# A minibinder against a Neochlamydia ADP-ribose pyrophosphatase

Target, ADP-ribose pyrophosphatase from an unclassified Neochlamydia (possibly one domain of it): MDFSRILFLINPSCLSSKSLLGEDKSDNMNQIIRHGAYGVIFQDSKILLTQKTSGPYEGLWGLPGGAIEFGETPEATLKRELWEESSIAISKLEFLSVATSTGNYDNNGVPYGFHQVGLLYKILGWEKQPGLVPQEENRWVRLTDILQKELTPFALHAISNLPTSEI

Starting binder, 87 residues: GLSIEEKIDKIDELLLELADEWAEENGIDDEEYIEMIRESIDQYFKIAKIAAKMDPENDKKVLKAFLKVFADTVGDDELYDELAALV

Backbone model:
Amino acid sequence: MDFSRILFLINPSCLSSKSLLGEDKSDNMNQIIRHGAYGVIFQDSKILLTQKTSGPYEGLWGLPGGAIEFGETPEATLKRELWEESSIAISKLEFLSVATSTGNYDNNGVPYGFHQVGLLYKILGWEKQPGLVPQEENRWVRLTDILQKELTPFALHAISNLPTSEI
Amino acid sequence: GLSIEEKIDKIDELLLELADEWAEENGIDDEEYIEMIRESIDQYFKIAKIAAKMDPENDKKVLKAFLKVFADTVGDDELYDELAALV
Repeated sequence: MDFSRILFLINPSCLSSKSLLGEDKSDNMNQIIRHGAYGVIFQDSKILLTQKTSGPYEGLWGLPGGAIEFGETPEATLKRELWEESSIAISKLEFLSVATSTGNYDNNGVPYGFHQVGLLYKILGWEKQPGLVPQEENRWVRLTDILQKELTPFALHAISNLPTSEI
Repeated sequence: GLSIEEKIDKIDELLLELADEWAEENGIDDEEYIEMIRESIDQYFKIAKIAAKMDPENDKKVLKAFLKVFADTVGDDELYDELAALV
């Protein structure tokens, strides 16, 4: 039990990658836990996906959303992220579920263990803002057309556990 | 019965006590560092309160998810079982 590790849960953008001592060992492997808020948006039986532009899953498709920043509520996180990634203004949302995933990635030659926990929200009211350029590529896809290898591990987990009634 | 907010407050208080005990057992006497750990615990459960309020019908499920992440973070599976029993 190591309570010092909690320092990384509140500020997920802050990485602590220092080597503790002299050299050594695989016990110096960095491990990162992130928590975020992610949106489930349906239109005409298609779900909205965004392409990740950075981080461990760059190039893969995921649910719109991102890491909760220090002092943000999950709702504030979603409103900020959807505006930035997709040019979407959210007017109504509802907590849906929690999803988790784990994995490893290489950040400029430095290996990290990555554990992601996400609060999932159903987006019940939204509108696209004309004249804004989204920061990420967006697509609407039928669940039956999604290739699993194109999804982030987190998105695969979250989508696989959606209740049938949400489709 | 206790409200979801009262349960979260009780759990937060218990974890602050455990963090203080952990610091003492490990010879940690840097008060500023200990306070950073305590502030992180408080903020984590502030987020849990807000998330639980957004869907009151699933508030216990949300809280248990936050407890699982916490227990995994500090590396203690038995802690999760003990805290989940308070929900």

The target site took in the N-terminal helix (Phe3 to Leu9) and its flanking loops, a strand surface including His35, Glu94, Phe95, Val98, Val117 and Leu119, and the start of a helix at Pro74 and Glu75. All structures and outcomes here are model predictions, and experiments might show otherwise.

The starting binder could not be placed reliably on the target. Each variant was made from the current lead, the best design up to that point, and compared with it.

## Around Glu75 and Phe95

With arginine in place of Met54, in a binder loop, the predicted complex seemed more tightly bound. The binder now had a defined pose, with Arg54 forming a salt bridge to the target's Glu75. That charge pairing, unavailable to methionine, may have helped it settle. This variant became the current lead.

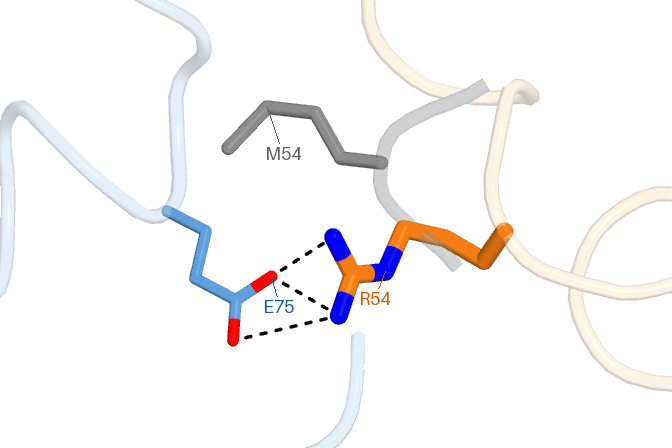
Arginine in place of Met54 beside target Glu75, with the old binder laid onto the new pose; in the close-ups, old side chains are gray, new ones orange and target residues blue. The close-ups each come from a single predicted structure, whose polar contacts are dashed; a bond that most other predictions lack is treated as absent in the text.

After tyrosine was put in place of Val62, in the binder's third helix, the modelled interface was plausibly less stable. Valine had rested against the target's Phe95, whereas the variant had no dependable pose. A large phenolic ring may not have fitted where the small side chain sat.

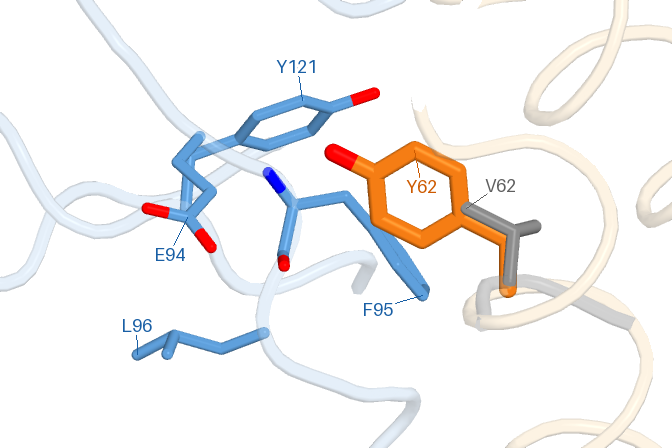
Tyrosine in place of Val62, laid onto the earlier pose, with target Glu94, Phe95, Leu96 and Tyr121.

Against the current lead, tyrosine in place of the neighbouring Lys61 came out worse in the predictions. Lysine had formed a salt bridge with the target's Glu94, which neutral tyrosine could not reproduce. Losing that charge may explain why the binder's placement became uncertain.

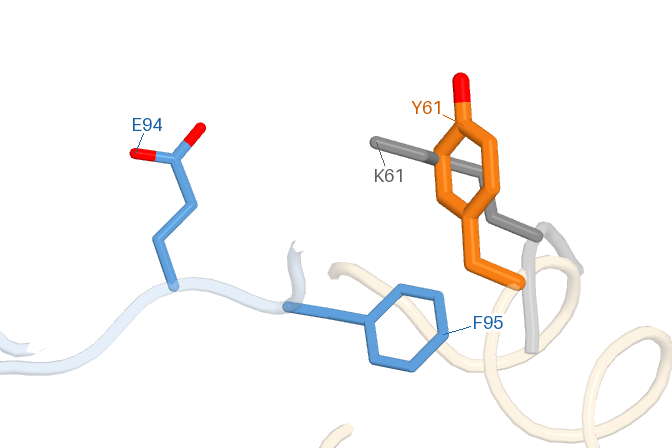
Tyrosine in place of Lys61, with target Glu94 and Phe95.

The sequence containing isoleucine in place of Val62 was predicted to bind more loosely. Isoleucine is also hydrophobic and branched, with just one more carbon, yet no reliable pose emerged. Together with the tyrosine result, this suggested little spare room against the target's Phe95.

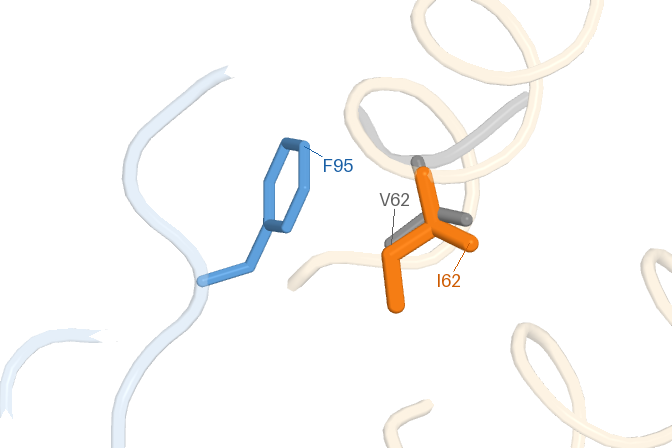
Isoleucine in place of Val62, with target Phe95.

## The N-terminal helix and adjoining surfaces

With isoleucine in place of Phe70, in the third helix, the modelled complex seemed more tightly bound. Phenylalanine had touched the target's Phe3 and Ile6, while isoleucine touched Ile6 and Leu9. A smaller aliphatic group may have seated better against this helix.

Elsewhere, binder Ile47 reached target Val117, binder Ile37 left target Ser4, and the salt bridge to target Glu75 passed from Arg54 to Lys53. The mutation was carried forward.

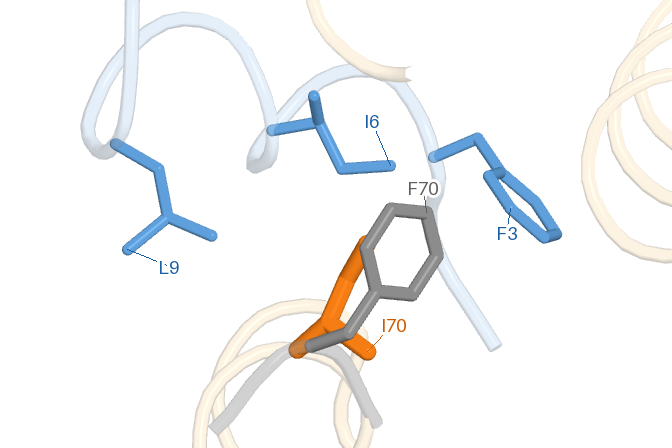
Isoleucine in place of Phe70, with target Phe3, Ile6 and Leu9.

The interface with leucine in place of Ala19, in the first helix, was computed to be less stable. Both residues lay against the target's Phe3, so the added bulk found no new partner, and binder Glu39 lost touch with target Pro12. Leucine may have nudged the binder out of position, though the contacts did not establish that.

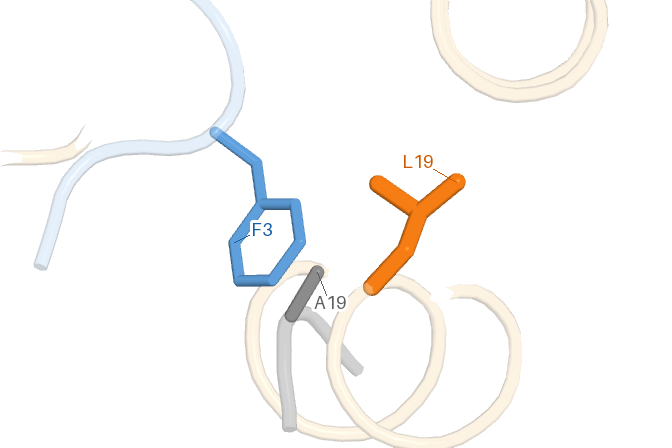
Leucine in place of Ala19, with target Phe3.

Tyrosine in place of Phe66, in the third helix, was predicted to be far worse than the current lead. Phenylalanine had sat among the target's Phe95, Val98 and Leu119, and the variant could not be placed with any certainty. The only addition was a hydroxyl, probably costly to accommodate in such a nonpolar patch.

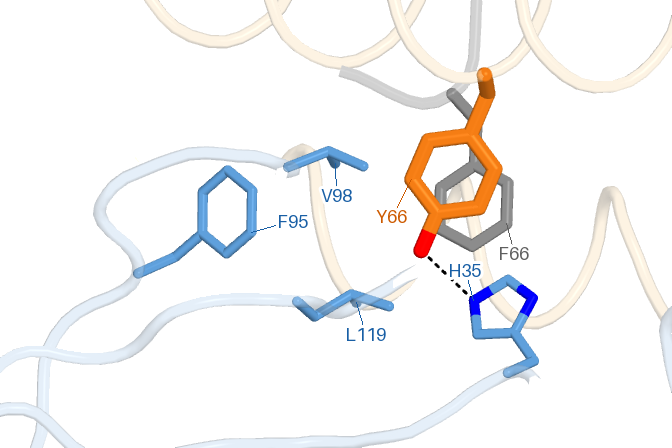
Tyrosine in place of Phe66, with target His35, Phe95, Val98 and Leu119.

The sequence with methionine in place of Phe66 was expected to bind much more loosely. It too lacked a settled pose. Methionine is hydrophobic but slender and flexible, so the same target patch appeared to need the shape of a flat ring as well as nonpolar character.

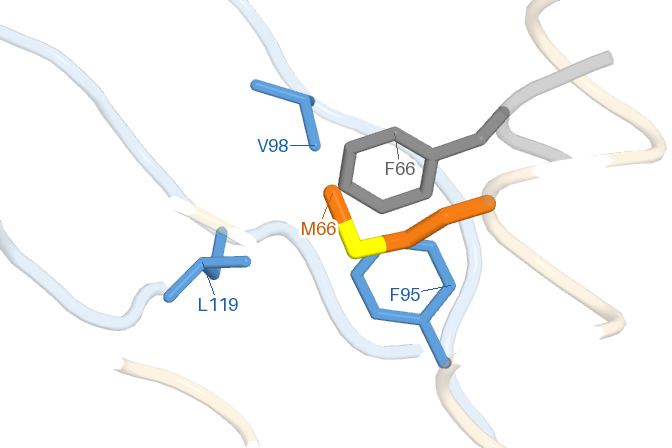
Methionine in place of Phe66, with target Phe95, Val98 and Leu119.

With leucine in place of the newly installed Ile70, the predicted complex seemed tighter. Leucine kept the contact with target Ile6 but gave up Leu9. In the binder's second helix, Ile37 replaced Ile41 against target Ile6, and Ser40 gained a hydrogen bond to that residue's backbone. This repacking, or leucine's greater preference for helices, may have accounted for the gain. Leu70 was kept.

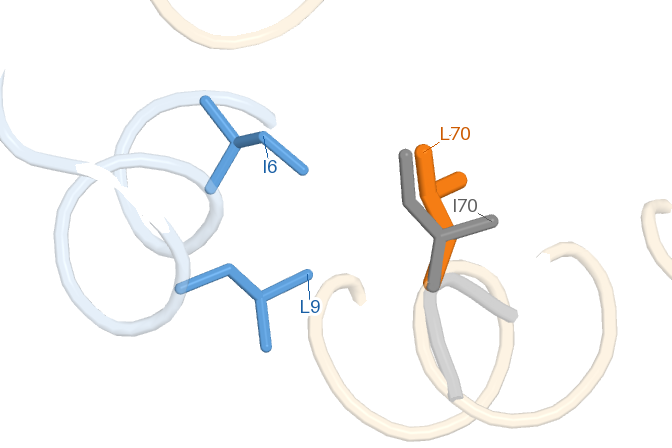
Leucine in place of Ile70, with target Ile6 and Leu9.

After phenylalanine was put in place of Glu39, in the second helix, the modelled interface was plausibly far less stable. Glutamate had lain against the target's Pro12, and the variant had no well-defined pose. Aromatic rings often pair well with proline, so that contact alone did not explain the loss.

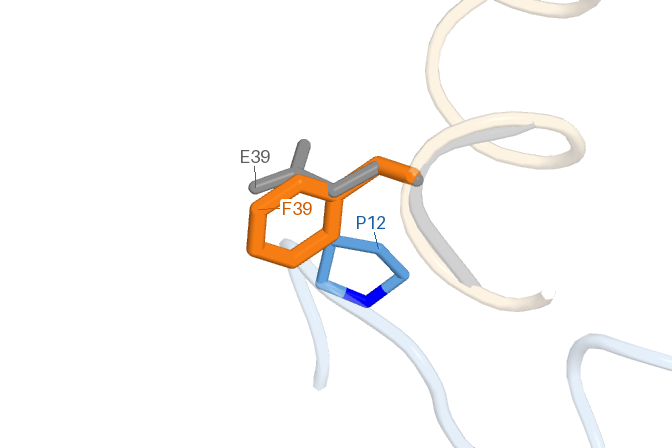
Phenylalanine in place of Glu39, laid onto the earlier pose, with target Pro12.

## Between Ile10 and the strand surface

A variant combining asparagine in place of Trp22, tryptophan in place of Tyr44 and glycine in place of Lys53 was predicted to be better than the current lead. In the second helix, Trp44 kept tyrosine's contacts with target Leu9, Ile10 and Val98, and its larger ring also reached Thr100 and Val117. In the first helix, Asn22 gave up packing against target Asp2 and Ser4, kept Phe3, and hydrogen-bonded to the backbone of Phe3 as well as Met1. Loop position 53 had no lasting target contact just before or after the change.

Binder Tyr33 also gained target Ser4 and Leu7, while binder Ser40 lost its hydrogen bond to target Ile6. No mutation could be credited individually, and all three were carried forward.

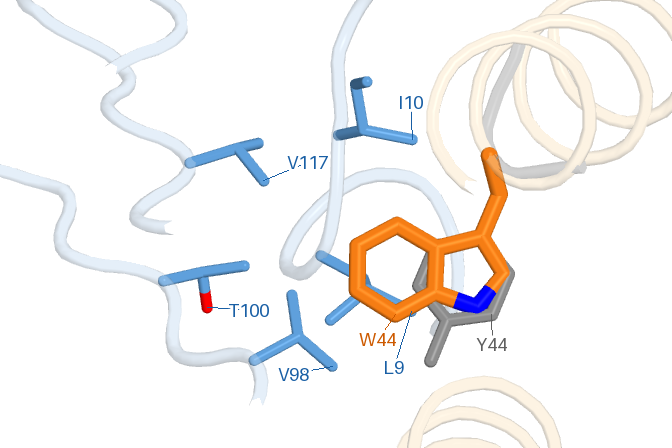
Tryptophan in place of Tyr44, with target Leu9, Ile10, Val98, Thr100 and Val117.

The sequence containing phenylalanine in place of Ala51, in the second helix, was predicted to bind more loosely. Alanine had touched only the target's Leu119, and the ring added His35 and Ile68. However, binder Trp44 lost target Val98, while binder Ile50 and Arg54 changed partners. The ring may have gained its contacts by displacing its neighbours.

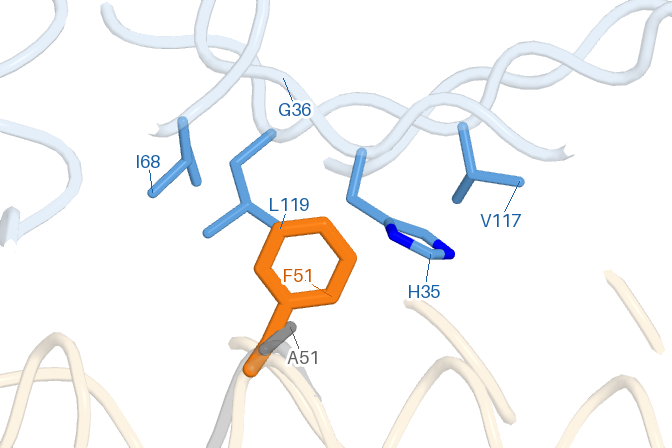
Phenylalanine in place of Ala51, with the old binder laid onto the new pose and target His35, Gly36, Ile68, Val117 and Leu119 drawn.

With aspartate in place of Glu35 and histidines in place of Trp44 and Ile47, all in the second helix, the modelled complex seemed far more loosely bound. No trustworthy pose remained. Glu35 had made no persistent target contact, but Trp44 had covered a broad, mostly nonpolar patch and Ile47 had met target His35 and Val117. The more polar histidines were therefore the likelier cause, although the effects were not separated.

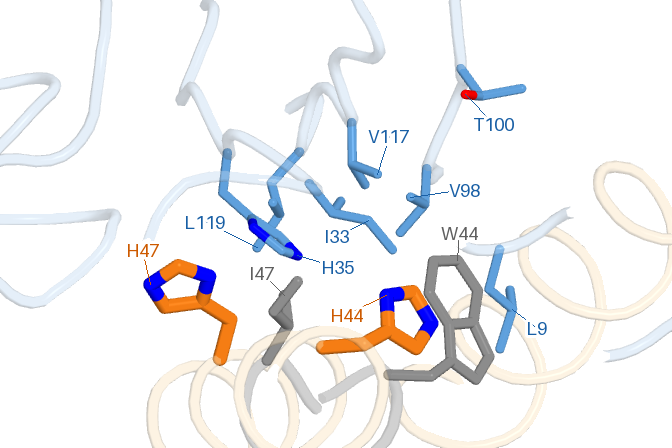
Histidines in place of Trp44 and Ile47, with target Leu9, Ile33, His35, Val98, Thr100, Val117 and Leu119.

The interface with histidine in place of Trp44 alone was computed to be less stable. The binder adopted a different pose, in which His44 touched and hydrogen-bonded to the target's His35. That polar contact apparently did not make up for tryptophan's reach from target Leu9 and Ile10 across to the strands.

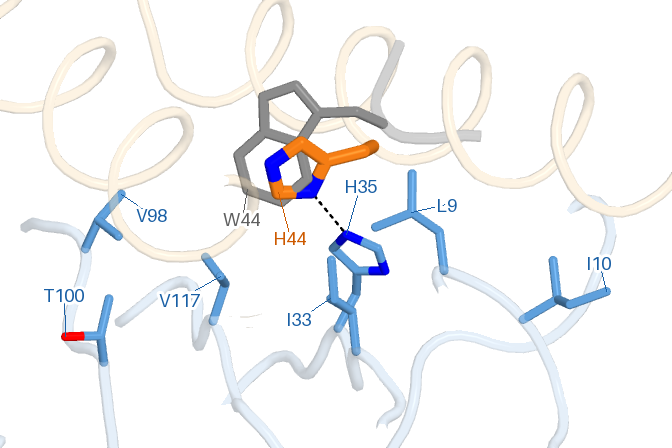
Histidine in place of Trp44, with target Leu9, Ile10, Ile33, His35, Val98, Thr100 and Val117.

## Along the target's N-terminal segment

Compared with the current lead, lysine in place of the binder's Thr73, in the third helix, was far worse in the predictions. Threonine had nestled against target Arg5 and Leu9, with a backbone hydrogen bond to Arg5. Lysine instead touched target Phe8 and Leu9 in a shifted pose, and binder Ser40, Trp44 and Asn58 each lost a contact. A long, positive side chain probably sat poorly beside the positive Arg5.

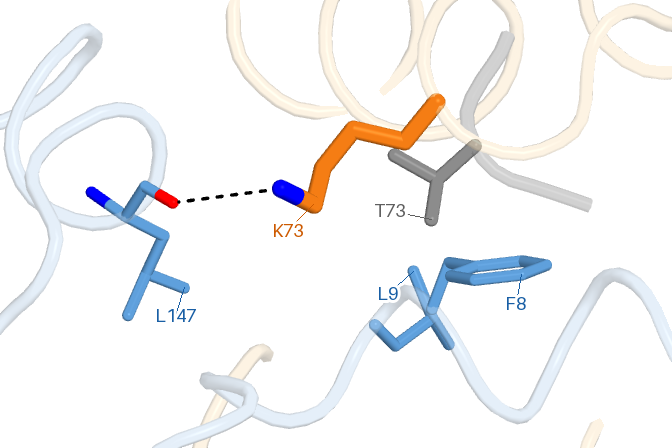
Lysine in place of binder Thr73, with the old binder laid onto the new pose and target Phe8, Leu9 and Leu147 drawn.

The sequence with alanine in place of Ser40, in the second helix, was predicted to bind about as tightly as before. Alanine preserved the packing against target Ile6 and Ile10 but lost serine's hydrogen bond to the Ile10 backbone. That bond thus seemed dispensable, or was offset by alanine's preference for helices. The current lead kept its serine.

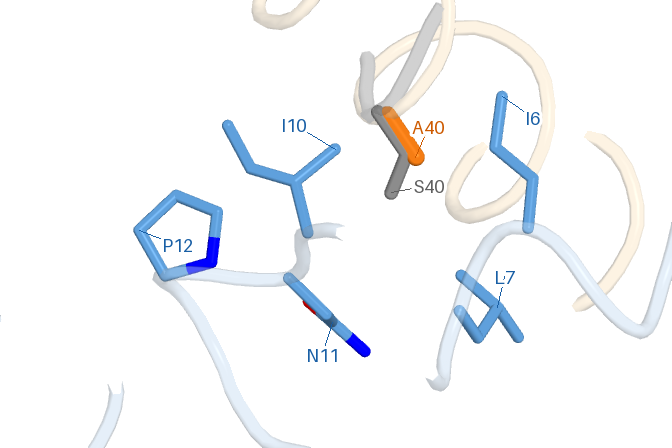
Alanine in place of Ser40, with target Ile6, Leu7, Ile10, Asn11 and Pro12.

With tryptophan back in place of Asn22 and phenylalanines in place of Glu39 and Ala51, the predicted complex seemed looser. Trp22 regained target Asp2 and Ser4 but lost the hydrogen bond to the Phe3 backbone. Where Glu39 had only grazed target Pro12 and Ser13, Phe39 lay against Pro12 and Leu15, so a ring here did not always prevent a defined pose. Phe51 added target His35, Ile68 and Val117.

Meanwhile, binder Tyr33, Trp44 and Ile47 each lost a contact. Added bulk may have disturbed the existing fit, but no single mutation could be blamed.

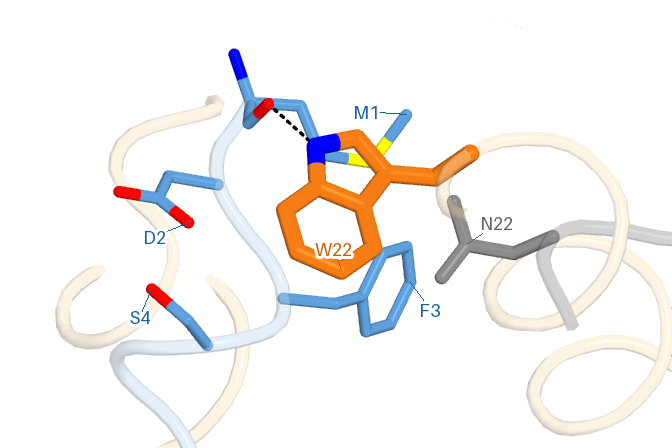
Tryptophan in place of Asn22, with target Met1, Asp2, Phe3 and Ser4.

After phenylalanine was put in place of Tyr33, alanine in place of Ser40 and methionine in place of Ile41, the modelled interface was plausibly much less stable. The pose became uncertain. All three second-helix residues had faced the target's N-terminal segment, with Tyr33 against Ser4 and Leu7, and Ile41 against Phe3 and Ile6. Since Ala40 alone had been tolerated, the loss more likely came from removing the tyrosine hydroxyl, introducing flexible methionine, or combining the changes.

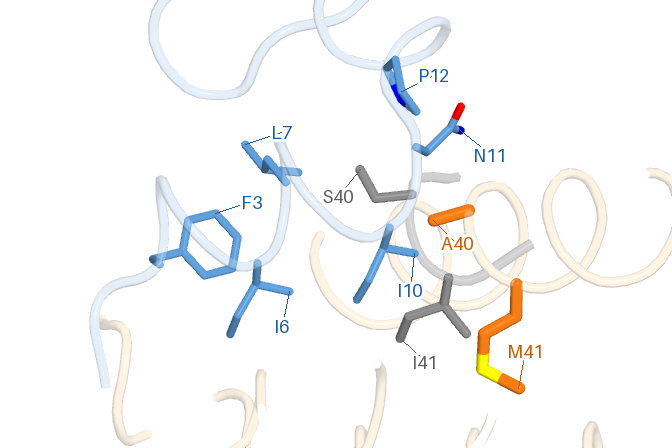
Alanine in place of Ser40 and methionine in place of Ile41, with target Phe3, Ile6, Leu7, Ile10, Asn11 and Pro12.

## The interface as a whole

The best design carried Asn22, Trp44, Gly53, Arg54 and Leu70. It was predicted to be far better than the starting binder, and its interface was modelled with confidence.

Final binder: GLSIEEKIDKIDELLLELADENAEENGIDDEEYIEMIRESIDQWFKIAKIAAGRDPENDKKVLKAFLKVLADTVGDDELYDELAALV

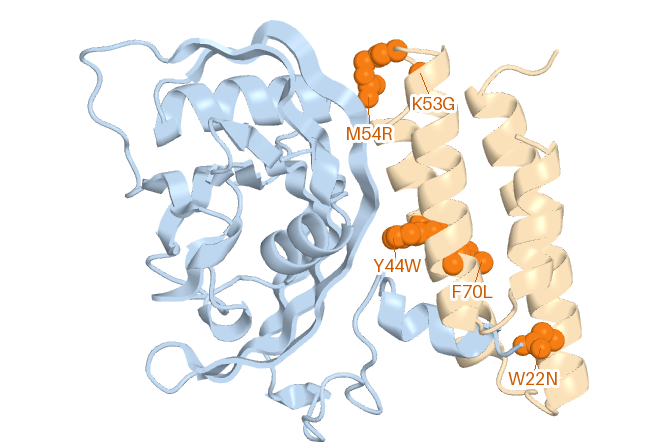
The final complex, with the target pale blue, the binder pale orange and side chains that differ from the start shown as orange spheres.

The predictions favored a closely fitted, largely hydrophobic interface. On the target's strands, they favored binder Phe66 against Val98 and Leu119, the small Val62 against Phe95, and the small Ala51 against Leu119. A large aromatic at binder position 44 bridged those strands to target Leu9 and Ile10, with tryptophan preferred to histidine.

Around target Phe3 and Ile6, they favored binder Ala19 over leucine, leucine at 70 over isoleucine or phenylalanine, and serine or alanine at 40. The binder's compact, neutral Thr73 suited target Arg5. Binder Asn22, Tyr33, Ile41 and Ile47 also lined the interface, but were only tested alongside other mutations. Positive side chains were favored opposite the target's acidic residues, with Arg54 meeting Glu75 and Lys61 meeting Glu94.

The predictions disfavored extra bulk at binder positions 19, 51 and 62, phenylalanine at 39, tyrosine or methionine at 66, lysine at 73, and tyrosine at 61. A side chain that touched more of the target was not necessarily better when its neighbours lost contacts in return.